The target is a bacterial HIT domain protein, a member of the histidine triad family. Its binding site combines a helix bearing both charged and nonpolar side chains with a neighbouring stretch of loop and strand.

Target sequence: MEESCQICRKAKEEIGKSSYYLFETEHFRVRHSDETKIAGYLIIEAKRHFLDLSMAKPEETAEFGEVLAKTTKAVRQATKPMRVYTFSLAEAVPHFHMHVIPRQEDMPKRYVGRGIMSYPLNPPLDCQSRESVSLSITRAFKSL

The starting binder is a 63-residue, three-helix minibinder: QSSQEKFDALMKELRLVIMDHYIRKYGDTPEIRAKAEAMFEETKASYKKTGTLADAFAWLRNN

In silico complex, binder last:
Amino acid sequence: MEESCQICRKAKEEIGKSSYYLFETEHFRVRHSDETKIAGYLIIEAKRHFLDLSMAKPEETAEFGEVLAKTTKAVRQATKPMRVYTFSLAEAVPHFHMHVIPRQEDMPKRYVGRGIMSYPLNPPLDCQSRESVSLSITRAFKSL
Amino acid sequence: QSSQEKFDALMKELRLVIMDHYIRKYGDTPEIRAKAEAMFEETKASYKKTGTLADAFAWLRNN
């Protein structure tokens, strides 16, 4: 547990509480990003503080494949995108997390593919819209 | 999308997720559907009073 890590600190604040996490496994937590305009933009976060999969324990690596597949399926079911993008950079927060981004058909071409990294963040999705898609994703998780 | 349209969309999703939960757990009978509708109405009333679905998300995650 790293006190300066934003992921570790937020997990301490939210454990046992609230709507922040949609899905949890032994080694991972899944939440909707609160810094996005994209409905269904999920983040899979490792519970333990480590930088990337080269530092993961075997049980964490094994579970991650299942979590990523299930999360991708839930996002597809709930938001019906053309593609689901997945990537991990961990530059701002050096704690393993995977971005899971539904790319809808109507996404402007300059933001398709690598361009997704430049997609405007502000104003972020309002709370009701985020909760609505989060309920739809939760329903998808429970049906898988 | 208007505030009313967003609220209606949220309530539609809430009702669906609650109904699916009850049916999956207890089976699809008129009695179970009635219980799910009652839970939806209680949750909707709580949301209108508090402005948050935190308890609903916690319930769904734990059940």

On the target, the helical part of the site runs from Q128 to S143, preceded by D126 in a loop, and the neighbouring stretch begins at G16. Every structure and outcome here is computed, not measured. Each mutant is built on and compared with the incumbent, the best design so far. Substitutions are always in the binder.

## Mutant 1

How does D20→E + F57→R compare with the incumbent in affinity?

Result: It is predicted to fall far short, with no reliable bound arrangement. D20 in helix 1 forms a salt bridge with target R139, while F57 in helix 3 rests against target S19, L22, E131, S134 and L135. Putting a charge into that partly nonpolar patch is plausibly costly, but the two substitutions cannot be separated.

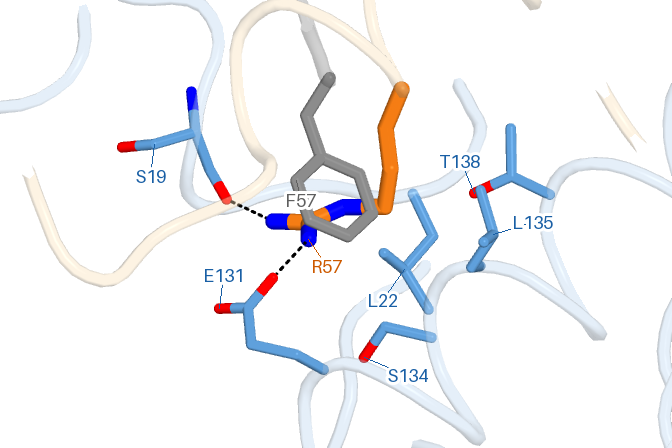
F57→R near target L22, E131 and L135, with the old side chain gray, the new one orange and target residues blue. In every panel, a dashed line is a polar contact in that particular model; the text counts only contacts that most of the models share.

## Mutant 2

Does A34→K improve affinity for the target?

Result: Yes, predicted affinity improves, and this mutant becomes the incumbent. Neither residue at this helix 2 position makes steady contact with the target. Elsewhere, binder R61 trades a hydrogen bond to the target's S18 backbone for a salt bridge with target E24. Any benefit from the lysine appears indirect.

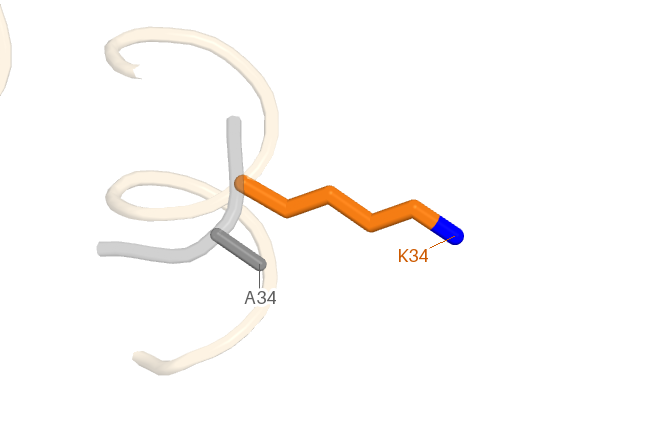
A34→K, with no target residue near enough to draw.

## Mutant 3

Does F40→Y weaken the interaction?

Result: Yes, the modelled interaction weakens. The added hydroxyl is in helix 2, where neither ring steadily touches the target. Binder R61 regains its hydrogen bond to target S18, so the contacts do not explain the decline.

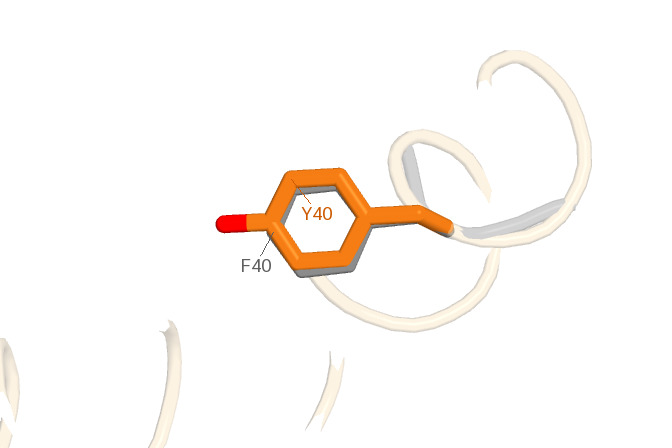
F40→Y, with no target residue in drawing range.

## Mutant 4

How does Q4→K compare with the incumbent?

Result: It falls short in predicted affinity. Position 4, early in helix 1, has no lasting target contact before or after. Binder F57 loses touch with target E131, and binder R61 exchanges target E24 for the S18 backbone. These distant shifts may contribute, though their link to the lysine is unclear.

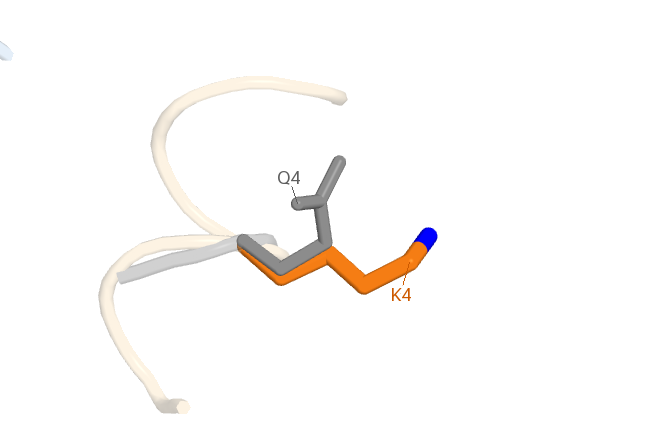
Q4→K, with no target residue close enough to show.

## Mutant 5

Does L14→F improve affinity?

Result: No, computed affinity drops sharply, and no dependable pose emerges. In the incumbent, L14 in helix 1 meets target L135, leucine against leucine. Phenylalanine is also nonpolar, so the likely difficulty is fitting its larger, rigid ring.

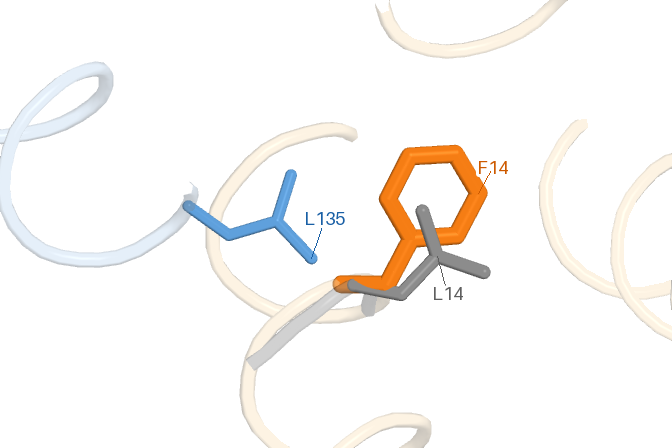
L14→F beside target L135.

## Mutant 6

Does A54→Q weaken the interaction?

Result: Yes, it is predicted to weaken greatly. A54 in helix 3 only grazes target S18 and S19. Glutamine reaches target K17 and S18 and hydrogen-bonds to the K17 backbone. However, binder H21 loses target K142, and binder R61 swaps target E24 for the S18 backbone. The longer side chain may gain local contacts at the expense of the overall fit.

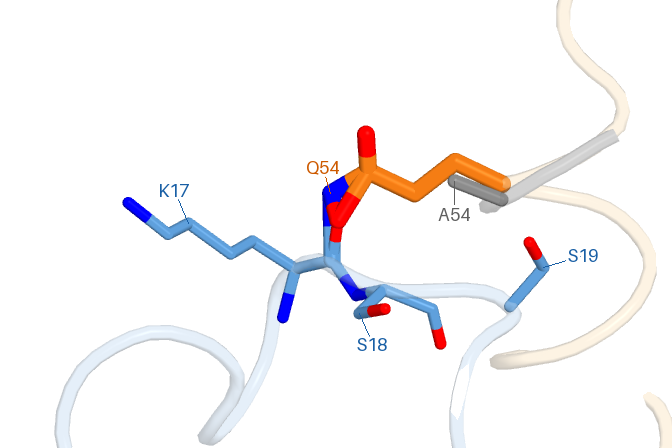
A54→Q beside target K17, S18 and S19.

## Mutant 7

How does L60→F + R61→F compare with the incumbent?

Result: Its predicted affinity is far lower, and its placement is uncertain. Near the end of helix 3, L60 touches target T138 and shares a backbone hydrogen bond with target K142. R61 bonds to the target's Y21 backbone and pairs with E24. A phenylalanine side chain can supply neither of the arginine's interactions, though either substitution could be responsible.

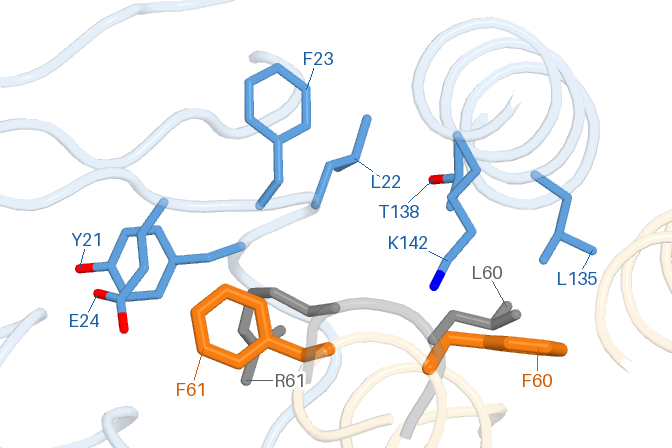
L60→F + R61→F near target Y21, E24, T138 and K142.

## Mutant 8

Does L10→W + R61→F improve affinity?

Result: No, predicted affinity falls steeply, leaving no trustworthy pose. L10 in helix 1 lies against target E131 and S132, with a backbone hydrogen bond to the latter. Tryptophan may crowd this spot, but the simultaneous removal of binder R61's polar side chain obscures the cause.

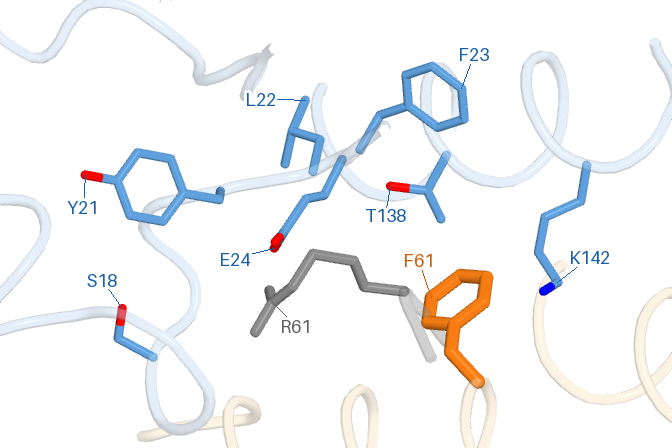
R61→F near target Y21, F23 and E24, with the mutant overlaid on the earlier design's pose.

## Mutant 9

Does E13→K + L60→K weaken the interaction?

Result: Yes, the computed interaction is far weaker, with no settled binding mode. E13 in helix 1 contacts target S132 and L135, and L60 lies by target T138 and K142. Both lysines add positive charge near a helix already carrying R139 and K142, so repulsion is plausible from either.

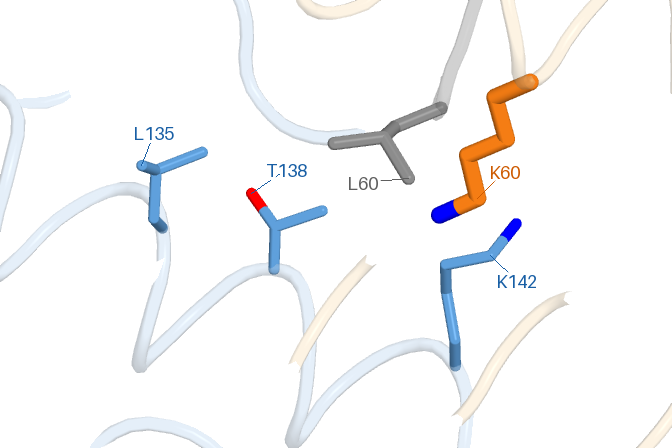
L60→K near target L135, T138 and K142, with the mutant overlaid on the earlier design's pose.

## Mutant 10

How does F7→I + R61→M compare with the incumbent?

Result: It is predicted to trail by a wide margin. Position 7 in helix 1 just brushes target Q128 either way. Methionine lies along target Y21 through E24 but lacks the arginine's hydrogen bond and salt bridge. Binder H21 also loses target K142, and binder F57 loses target L22. Nonpolar contact may be a poor replacement at 61, although F7→I could account for the decline.

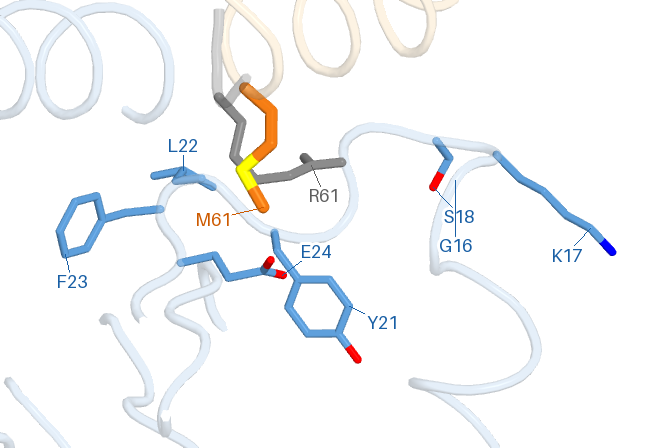
R61→M beside target Y21, L22, F23 and E24.

## Mutant 11

Does F7→M + R61→G improve affinity?

Result: No, modelled affinity drops heavily, and the binder cannot be placed reliably. Glycine removes the side chain that reaches target Y21 and E24, and it tends to loosen helices. Methionine replaces a ring at the interface's edge, and their separate effects are unknown.

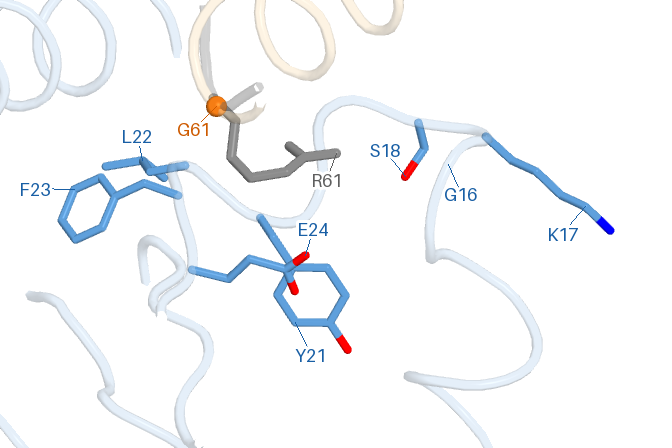
R61→G near target S18, Y21 and E24.

## Mutant 12

Does L10→F weaken the interaction?

Result: Yes, the predicted interaction weakens severely, with no convincing pose. Here position 10 changes alone. The space against target E131 and S132 seems to suit leucine better than an aromatic ring, which also fits the tryptophan in mutant 8.

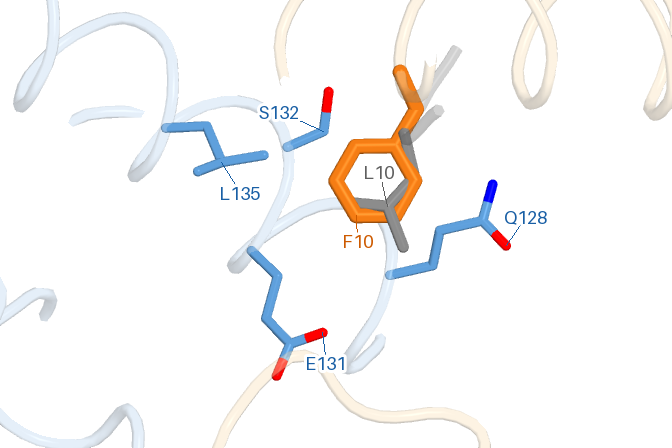
L10→F near target Q128, E131, S132 and L135.

## Mutant 13

How does R61→W compare with the incumbent?

Result: It falls far short in the prediction, and no clear pose is found. This isolates position 61. Tryptophan is large but uncharged, and cannot reproduce arginine's flexible reach to the target's Y21 backbone and E24. A need for a long, charged hydrogen-bond donor would also fit the phenylalanine, methionine and glycine mutants.

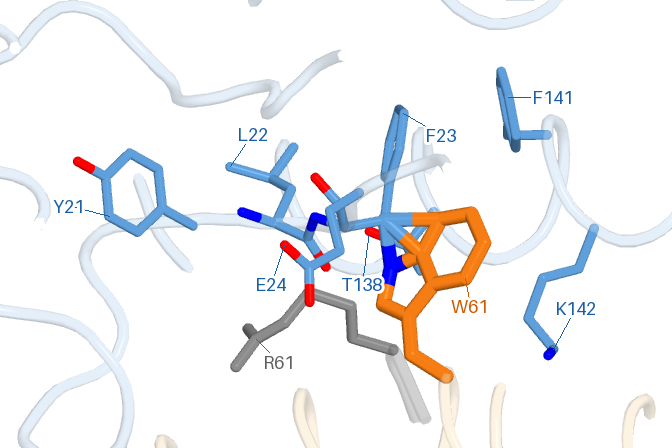
R61→W near target Y21, F23, E24 and K142.

## Mutant 14

Does F7→N improve affinity?

Result: No, predicted affinity drops greatly. Asparagine, like phenylalanine, only skims target Q128. Binder V17 and L53 gain contact with target L135, and L53 adds a backbone hydrogen bond with target E131, while binder K6 loses its packing against target D126. The ring may support the binder's own fold, which would also fit the earlier isoleucine and methionine mutants.

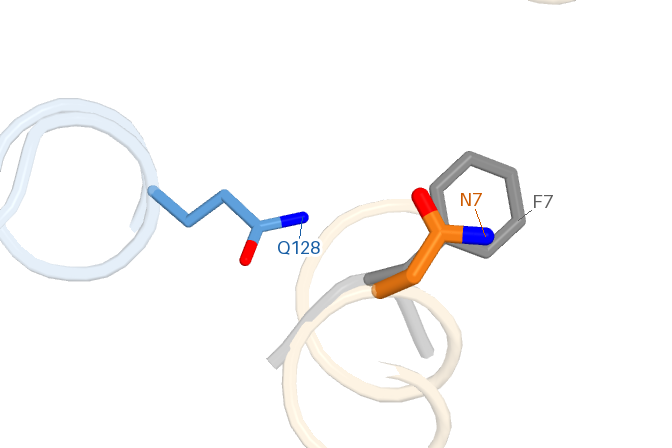
F7→N beside target Q128.

## Mutant 15

Does V17→S + R24→D weaken the interaction?

Result: No, the modelled interaction tightens, giving a new incumbent. In helix 1, valine merely rests against target R139, whereas serine also hydrogen-bonds to it. Binder E13 gains a salt bridge and a backbone hydrogen bond with R139, and binder L10 reaches target Q128. Aspartate at 24 has no steady target contact, ending both the packing and the like-charge proximity with target K142. Binder H21, L53 and F57 also shed contacts. Either substitution could explain the gain.

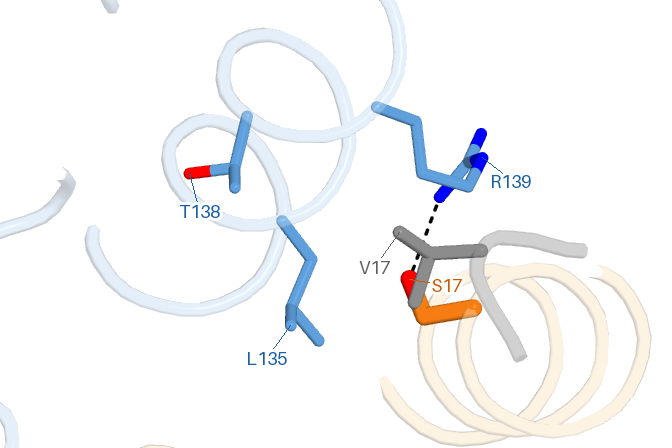
V17→S near target L135, T138 and R139.

## Mutant 16

How does D20→Y + L60→W compare with the incumbent?

Result: Its computed affinity is far poorer, with no credible pose. Tyrosine removes the charge that pairs with target R139, and tryptophan adds bulk where the binder shares a backbone hydrogen bond with target K142. Crowding is possible at either position.

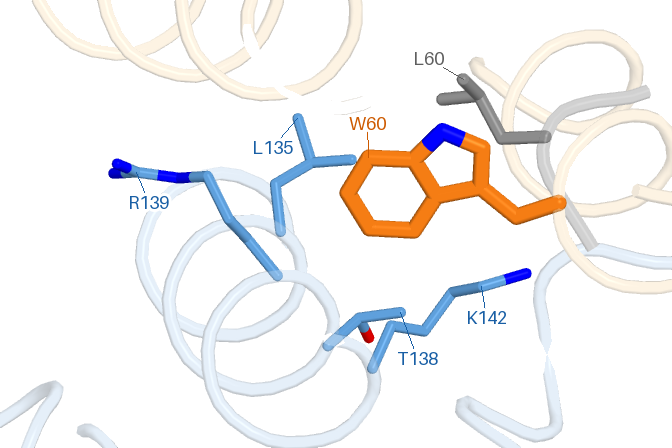
L60→W near target T138, R139 and K142.

## Mutant 17

Does S17→V improve affinity?

Result: No, predicted affinity drops sharply. Valine still touches target R139 but cannot hydrogen-bond through its side chain. Binder E13 loses both bonds to R139, and binder L10 loses target Q128. Added packing by binder H21 and F57 does not compensate. Because D24 stays in place, this reversal points to serine as the source of mutant 15's gain.

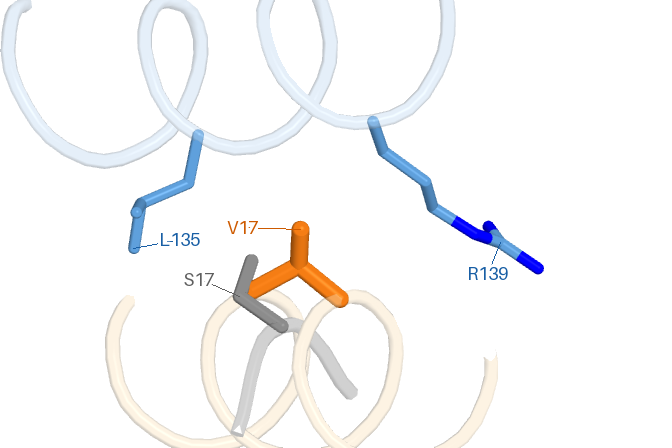
S17→V beside target L135 and R139.

## Mutant 18

Does D24→R weaken the interaction?

Result: No, the predicted interaction tightens, and this mutant becomes the incumbent. Where aspartate has no steady contact, the restored arginine lies against target K142 and S143 and hydrogen-bonds to the K142 backbone. Its reach apparently outweighs any like-charge repulsion. The gain comes even though binder D20 loses its salt bridge with target R139.

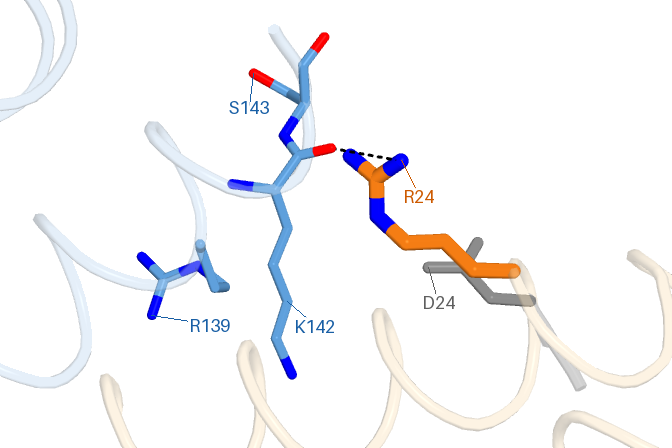
D24→R near target R139, K142 and S143.

## What the target wants

Mutant 18 is the best design overall and is predicted to bind far better than the start. It carries V17→S and A34→K, with position 24 back to arginine.

Final sequence: QSSQEKFDALMKELRLSIMDHYIRKYGDTPEIRKKAEAMFEETKASYKKTGTLADAFAWLRNN

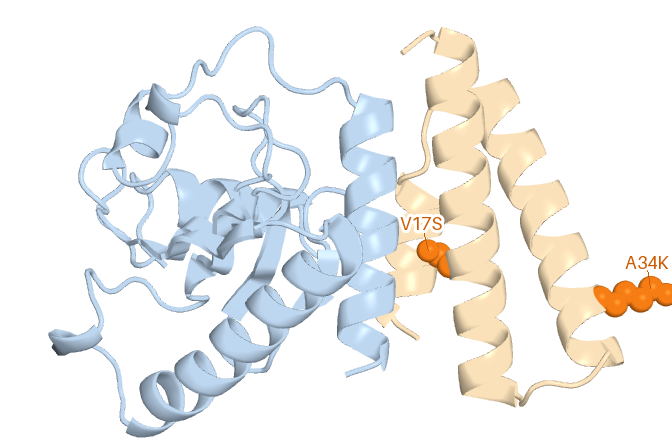
The final complex, with the target pale blue, the binder pale orange and side chains that differ from the start as orange spheres.

The predictions favor polar partners around target R139: a small hydrogen-bonding serine at binder position 17, accompanied by the acidic E13. Binder D20 stays close, though its salt bridge appears dispensable. They also favor arginines that reach the target's backbone, R24 at K142 and R61 at S18 and Y21.

Along the target helix, leucines suit binder positions 10 and 14, against S132 and L135 respectively. Binder F57 spans target S19, E131 and L135, and binder L60 bonds with K142 through a backbone contact, although neither is changed alone. Binder K6 and Y47 add untested polar links to target D126 and Q128.

The predictions disfavor aromatic rings at binder positions 10 and 14, glutamine at 54, valine at 17 and replacement of R61. Positions with little or no target contact matter too, with F7, Q4 and F40 favored over the alternatives tried, and lysine over alanine at 34.